# Shaping a minibinder against a Bacillota acyltransferase

The target, an acyltransferase from Bacillota (possibly one domain of it): EPYLISFGNNVHIASGVTFVNHDVTAYMFQNMDNKKYKMRYGEIKIGDNVFVGTNSTILYDVKIGNNVIIGAGSLVNKSIPDGVIVGGVPCKIIGKFDDYKKRIEFIDNM

The starting minibinder, 67 residues long: EVIIFMSFVVYAPKPGTLYAEVNGRIIEVTKDESGLYVVRDFDDDSLLDEFDNLEDAFEYLNELANQ

Co-folded model of the target and the binder:
Amino acid sequence: EPYLISFGNNVHIASGVTFVNHDVTAYMFQNMDNKKYKMRYGEIKIGDNVFVGTNSTILYDVKIGNNVIIGAGSLVNKSIPDGVIVGGVPCKIIGKFDDYKKRIEFIDNM
Amino acid sequence: EVIIFMSFVVYAPKPGTLYAEVNGRIIEVTKDESGLYVVRDFDDDSLLDEFDNLEDAFEYLNELANQ
Repeated sequence: EPYLISFGNNVHIASGVTFVNHDVTAYMFQNMDNKKYKMRYGEIKIGDNVFVGTNSTILYDVKIGNNVIIGAGSLVNKSIPDGVIVGGVPCKIIGKFDDYKKRIEFIDNM
Repeated sequence: EVIIFMSFVVYAPKPGTLYAEVNGRIIEVTKDESGLYVVRDFDDDSLLDEFDNLEDAFEYLNELANQ
């Protein structure tokens, strides 16, 4: 059964982004033990004012909060709180959303 | 489908509505009250397809992008 990927308001997703909404390692274990294992999966929820950079991967059972920037090429393997910028593999908090927005506003006013 | 690769850019202004730019076309995907994802060409409002889940709609958009 497919899981829901859901978006809040004002969500922008660049190309090359991958959502991984299932964990199929159960098939490997079934082959090893010749018995049934339960598949794991979970919802991916994205809040308001979120940008997901190109070629990023978002794993299942992740909640991305509001006012979040995910840098290009990031692996999102856990939920992301409101108001941050993340990047890397696996992603880490590398800044604050409001700081970046203020920097862009300053550049525009120069 | 376990992995959903998106070869297109998505803008989701509000819950249940998103737009994808596919080969210069704007494609609208809306979730109706029954939970069905309705895929339309934005410019002429033509129905392209309907899906039970967003993941299948994204795969359709990928196929469209490769035409």

The site runs mainly along the target's strands and loops from F7 to V24. The binder lays its first two strands against this stretch, forming backbone hydrogen bonds with target residues including V11, I13, V17 and F19. The binding verdicts below come from assessing interfaces in predicted structures, so structures and outcomes alike are computed, not measured. All mutations are in the binder, and each candidate is built on and compared with the best design so far.

## 1. What do V9T and L18R do together?

Predicted binding is reduced, and the starting design stays. V9, in the binder's second strand, packs against target S15, while L18, in the third, only grazes target F7. Both mutations make a greasy side chain more polar, but the candidate cannot be placed reliably and neither can be singled out.

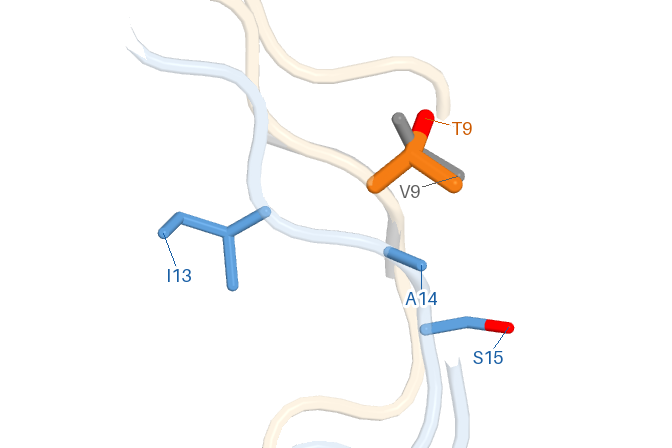
V9T beside target I13, A14 and S15, with the old side chain gray, the new one orange and target residues blue. Throughout, dashed lines are the polar contacts of just the one model drawn; the text follows the consensus of the predictions, so the two can differ.

## 2. How does the binder fare with V2L and I3L?

Predicted binding is essentially unchanged, so neither is kept. In the binder's opening loop, L2 packs on target H22 and V24 as valine does, though its hydrogen bond shifts from N21 to H22. In the first strand, L3 rests on target V20, which I3 only brushes. These similar hydrophobic side chains seem to offer much the same fit.

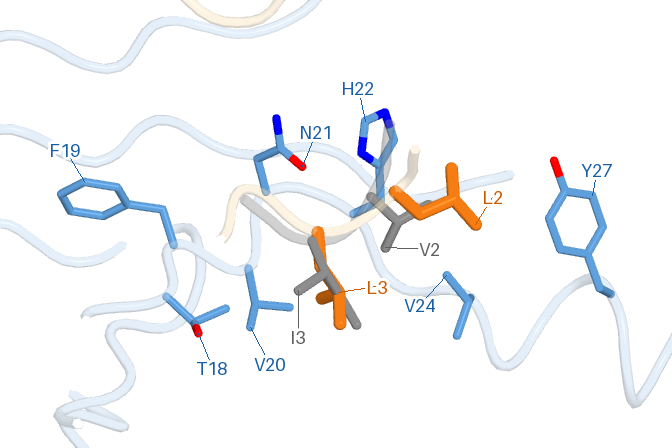
V2L and I3L near target T18, F19, V20, N21, H22 and V24.

## 3. What follows from V2T?

The candidate is about as good a predicted binder, and valine stays. Threonine is valine's size but replaces a methyl with a hydroxyl. It keeps the backbone bond to target N21 and the packing on H22 while losing V24, a contact that apparently matters little at this stage.

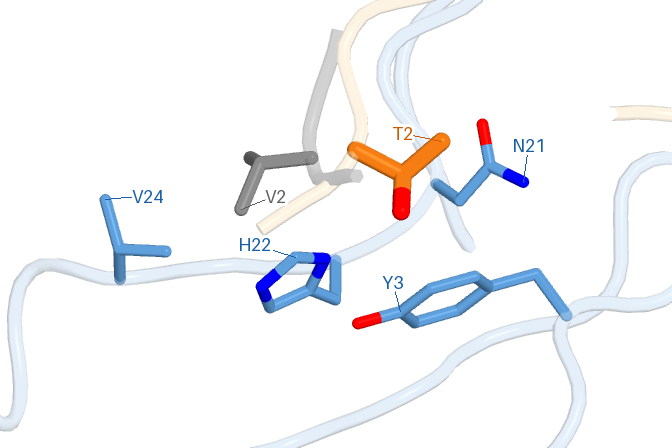
V2T with target N21, H22 and V24.

## 4. What is the effect of F8N?

This candidate is expected to be a weaker binder and is set aside. F8 sits in the loop between the binder's first two strands, making only faint contact with target I13, A14 and S15. With a small polar amide there, no dependable pose emerges. So little contact does not explain the loss; the ring may help shape the binder's turn.

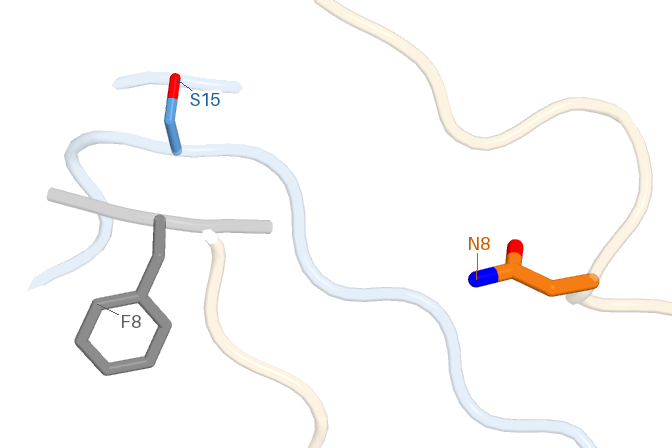
F8N near target S15, with the variant laid onto the earlier design's pose.

## 5. What happens with L18M?

Predicted binding stays about level, and leucine is retained. Methionine is a more flexible hydrophobic substitute at a position that scarcely reaches target F7. The candidate's pose is uncertain, however, so this is weak evidence that the two are interchangeable.

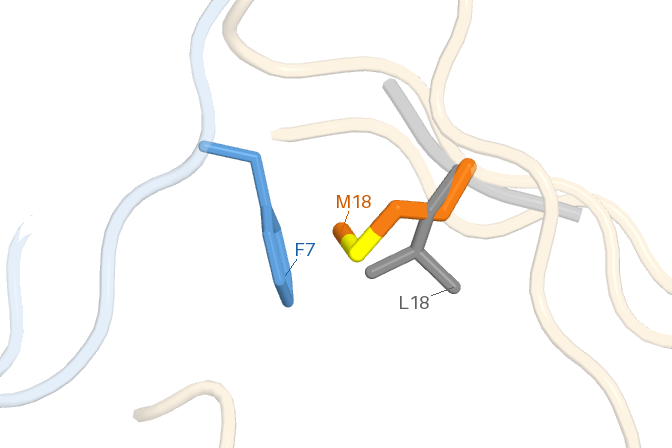
L18M beside target F7.

## 6. How does F8E compare?

The mutation is computed to be unfavorable, so F8 remains. Glutamate puts a negative charge in the turn near target S15, and again the binder has no reliable placement. Both polar replacements lose ground, suggesting that the ring's bulk or hydrophobicity matters.

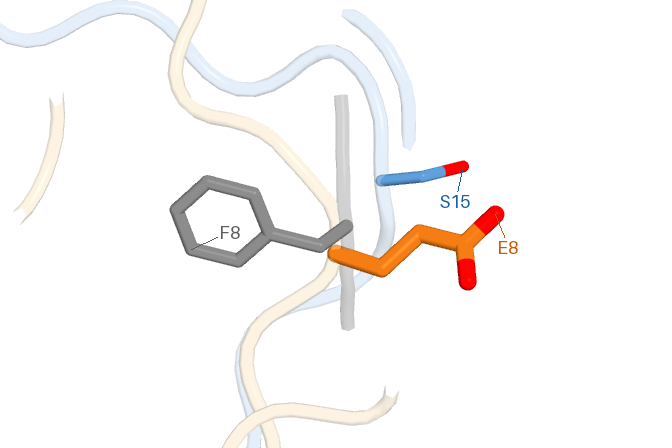
F8E near target S15, with the variant laid onto the earlier design's pose.

## 7. What comes of E1S and V9D?

Predicted binding is improved, and both mutations carry forward. Binder residue 1 stays at the fringe of target N21 and H22. Where V9 packs on target S15, D9 hydrogen-bonds to its backbone and packs on A14; binder K31 also gains contact with target Y3. A carboxylate suits an exposed backbone NH, making D9 the likelier contributor, though it is not tested alone.

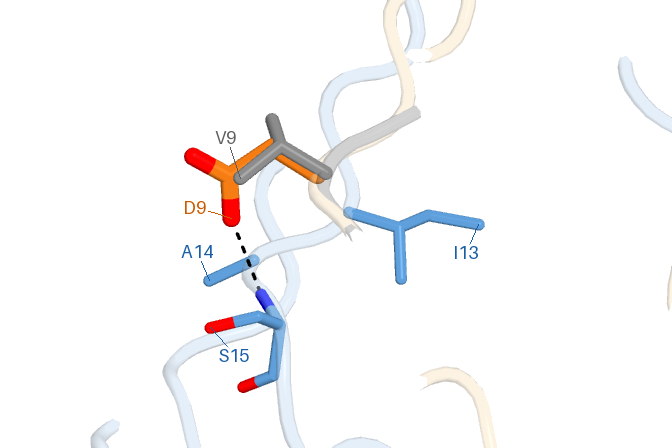
V9D with target I13, A14 and S15.

## 8. Where do Y11N, K14F and E55Q lead?

They give a far poorer predicted binder, and all are dropped. Beforehand, the binder's second-strand Y11 packs on target N10 and H12, loop residue K14 skims G8, N9 and N10, and helix residue E55 packs on L4 and I5. The candidate has no trustworthy pose. Losing the broad tyrosine ring is a plausible cause, but the three effects cannot be separated.

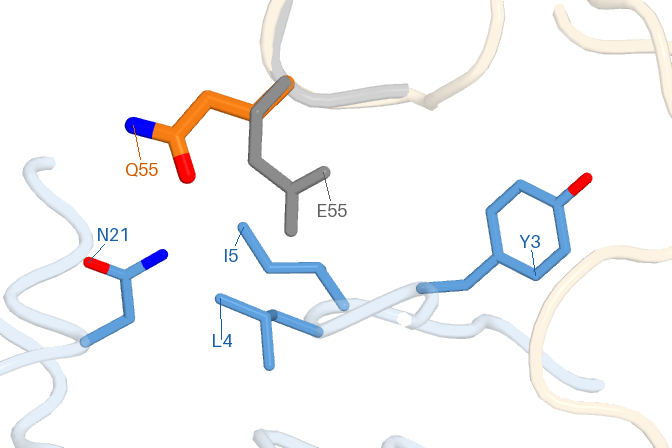
E55Q near target Y3, L4, I5 and N21, with the variant laid onto the earlier design's pose.

## 9. What does A12V change?

This candidate is expected to be a stronger binder and becomes the best design so far. In the second strand, V12 keeps alanine's backbone bonds to target N10 and V11 and its packing on F7, then adds packing on V11. Valine favors strands, and its extra methyls probably fill this hydrophobic patch better. The gain comes even though binder K31 leaves target Y3 and binder F58 leaves target F7.

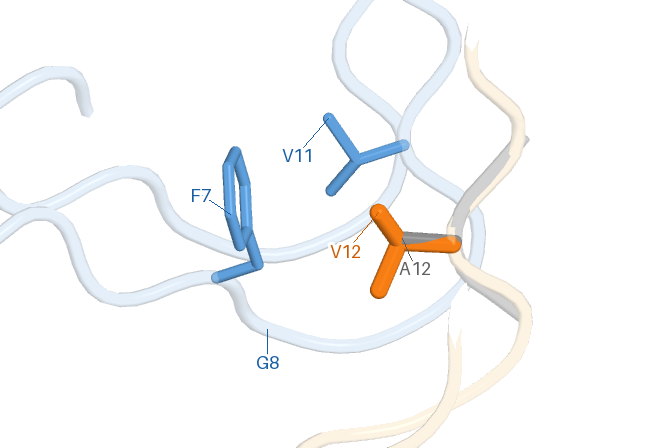
A12V beside target F7, G8 and V11.

## 10. What is the result of F8W, Y11F and V12A?

Predicted binding is sharply reduced, so none is adopted. The larger W8 still hardly meets the target. Without tyrosine's hydroxyl, F11 loses a hydrogen bond and packing with target N10, keeping only H12. A12 gives up packing on target V11, although binder F58 returns to F7. Undoing the previous gain probably accounts for some of the drop, and losing the N10 contacts may add to it.

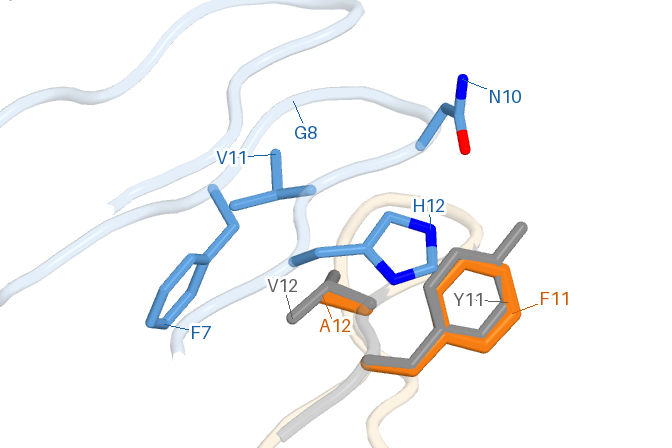
V12A and Y11F with target F7, G8, N10, V11 and H12.

## 11. How does M6L turn out?

Leucine is computed to be favorable and is kept. This first-strand position retains its backbone bonds to target G16 and V17 and its packing on F19, but no longer packs on I13. Binder K31 regains target Y3. The contacts do not clearly explain the improvement; a less flexible side chain may cost less to fix against F19.

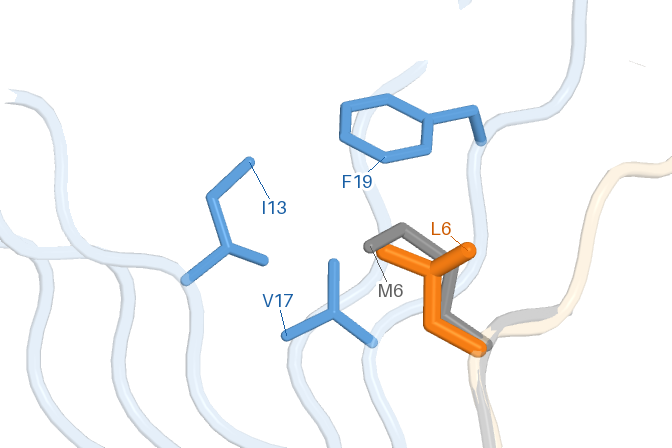
M6L among target I13, V17 and F19.

## 12. What do V2Y and I3Y bring?

The pair makes a better predicted binder, and both carry forward. Y2 still packs on target H22 and V24, though the backbone bond to N21 is absent from this model, as is the contact of binder K31 with target Y3. The binder's new Y3 lies on target T18 and V20, which isoleucine only grazes. Broad rings may cover this surface better than the leucines tried earlier, but the credit belongs to the pair.

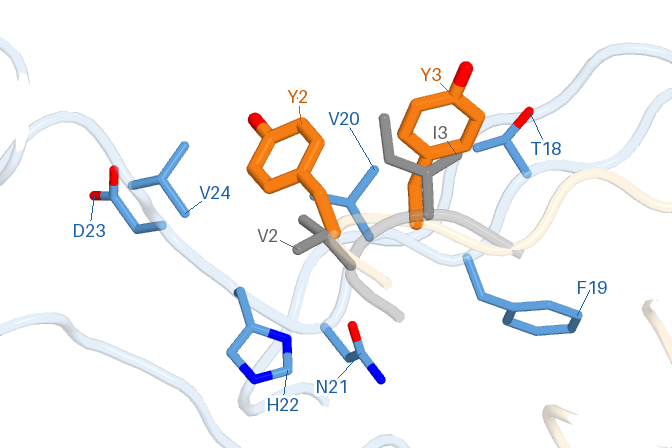
V2Y and I3Y along target T18, F19, V20, N21, H22, D23 and V24.

## 13. What difference does V10L make?

Predicted binding is practically unchanged, and valine stays. The longer second-strand side chain keeps the backbone bond to target I13 and adds packing on F7 and I13, while binder L18 also settles on F7. Leucine matches this hydrophobic patch chemically, yet the added contacts bring no clear gain.

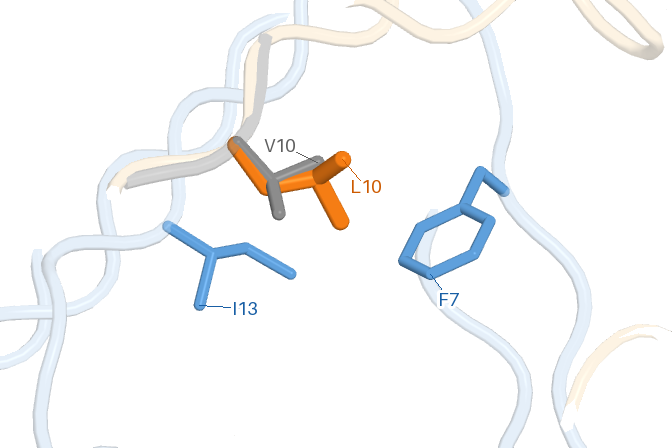
V10L beside target F7 and I13.

## 14. How do Y2T and Y11M play out?

The candidate is expected to be a much weaker binder and is discarded. T2 holds target V24 but loses H22. M11 trades tyrosine's packing on target N10 and H12 for packing and a backbone bond with I13, and binder P13 loses its backbone bond to target N10. This suggests that the second strand slips out of alignment. Threonine is tolerated at position 2 in candidate 3, but here it replaces a ring, so either mutation may contribute.

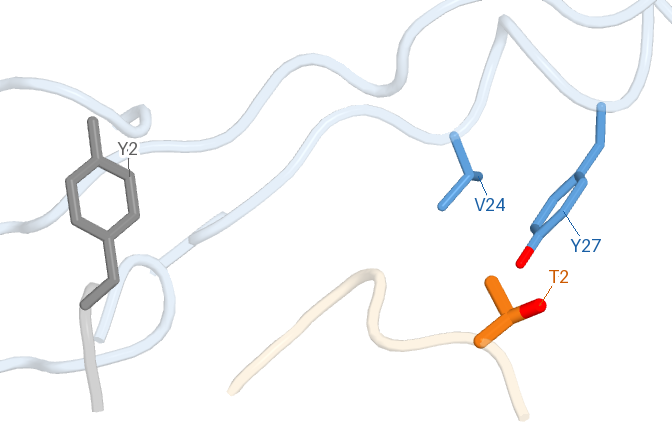
Y2T near target V24 and Y27, with the old binder laid onto the new pose.

## 15. What happens with F5S and F8L?

Together they are computed to be unfavorable, and neither is kept. In the first strand, S5 exchanges phenylalanine's packing on target G16 for a hydrogen bond to T18, while L8 remains marginal to the interface. Binder L6 loses target F19, although binder D9 gains target A14 and binder Y11 adds contacts with target N10 and V11. Lost packing along the first strand may outweigh these additions, or the turn may miss its ring.

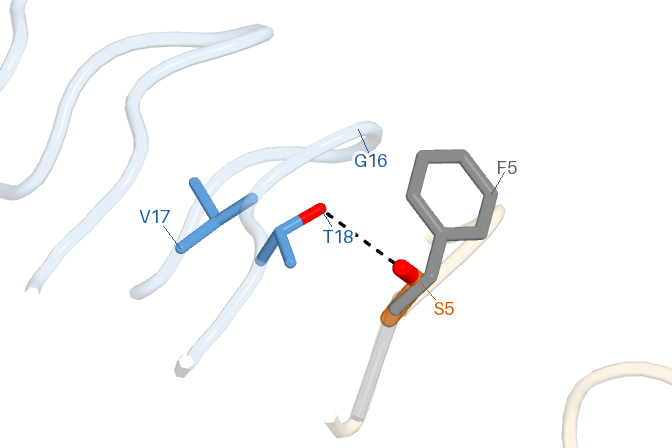
F5S beside target G16, V17 and T18.

## 16. What is the effect of F5R, S7K and V10L?

Predicted binding is improved, and all three are adopted. R5 keeps the packing on target G16, extends it to T18, and hydrogen-bonds to the G16 backbone and to N55. Loop residue K7, like serine, only brushes target S15. L10 again packs on target F7 and I13, while binder I4 gains target F19 and binder L18 gains target F7. Since V10L alone makes little difference, arginine's long stem and hydrogen-bonding tip are the likeliest explanation, though the mutations may cooperate.

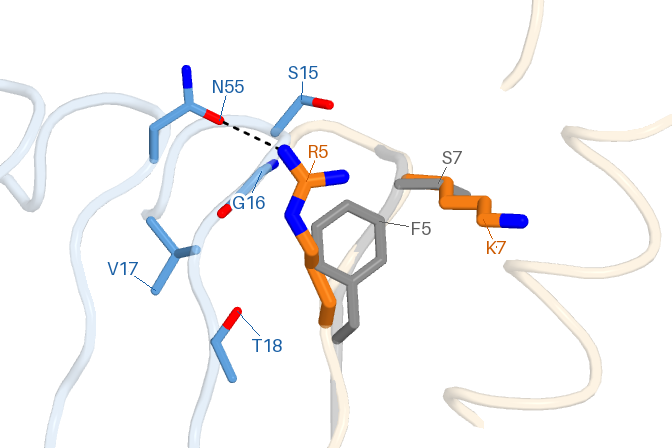
F5R and S7K with target S15, G16, V17, T18 and N55.

## 17. What follows from K14G and E55D?

This is a poorer predicted binder, so K14 and E55 remain. Position 14 stays at the edge of target G8, N9 and N10, but neighboring binder P15 loses its packing on G8. The shorter D55 packs on target Y3, whereas E55 only skirts E1, L4 and N21. Glycine may loosen the loop and aspartate may weaken the helix; neither effect is isolated.

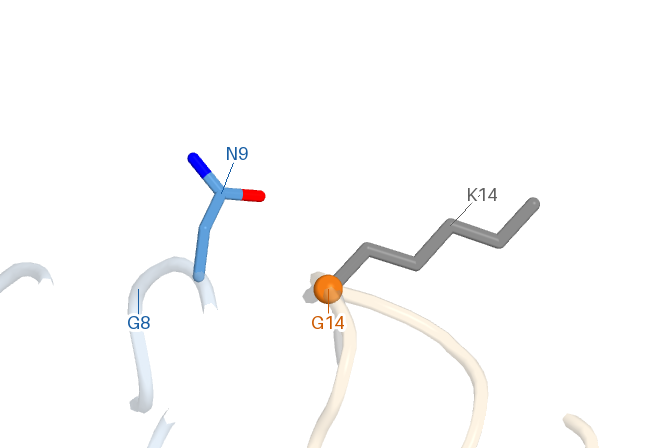
K14G near target G8 and N9.

## What this target wants from a binder

The best design overall is candidate 16, a far better predicted binder than the start, with a confidently modelled interface. It carries E1S, V2Y, I3Y, F5R, M6L, S7K, V9D, V10L and A12V.

Its sequence: SYYIRLKFDLYVPKPGTLYAEVNGRIIEVTKDESGLYVVRDFDDDSLLDEFDNLEDAFEYLNELANQ

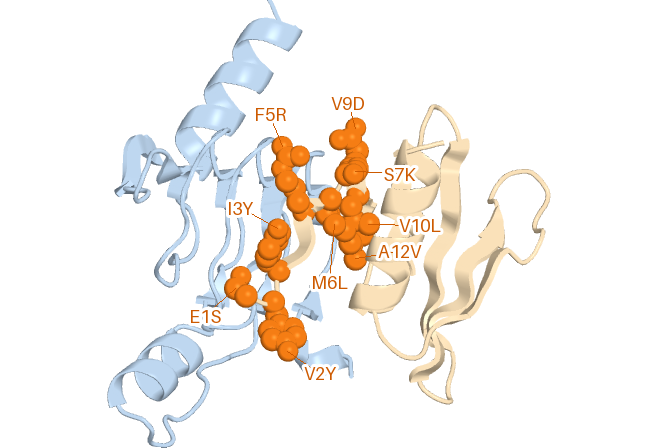
The final complex, with the target pale blue, the binder pale orange and side chains that differ from the start as orange spheres.

The predictions favor two strands held by backbone hydrogen bonds, from binder positions 2, 4 and 6 to target N21, F19, V17 and G16, and from positions 10, 12 and 13 to target I13, V11 and N10. Hydrophobic side chains reinforce this frame: binder I4 and L6 meet target F19, while binder L10, V12, L18 and F58 gather around target F7. Leucine at 6 and valine at 12 have the clearest support, as each improves predicted binding alone.

The other preferences come from combined mutations. The models favor tyrosine at 2 over target H22 and V24, at 3 over T18 and V20, and at 11 over N10 and H12. They also favor polar groups within reach of a partner, with binder R5 bonding to target G16 and N55, and binder D9 to the target's S15 backbone.

The predictions argue against asparagine or glutamate in place of binder F8, despite its slight contact. They also counsel against replacing Y11 or shrinking V12, and against the pairing of glycine at 14 with aspartate at 55. Every candidate that changes Y11 is a much poorer predicted binder, although each carries other mutations too.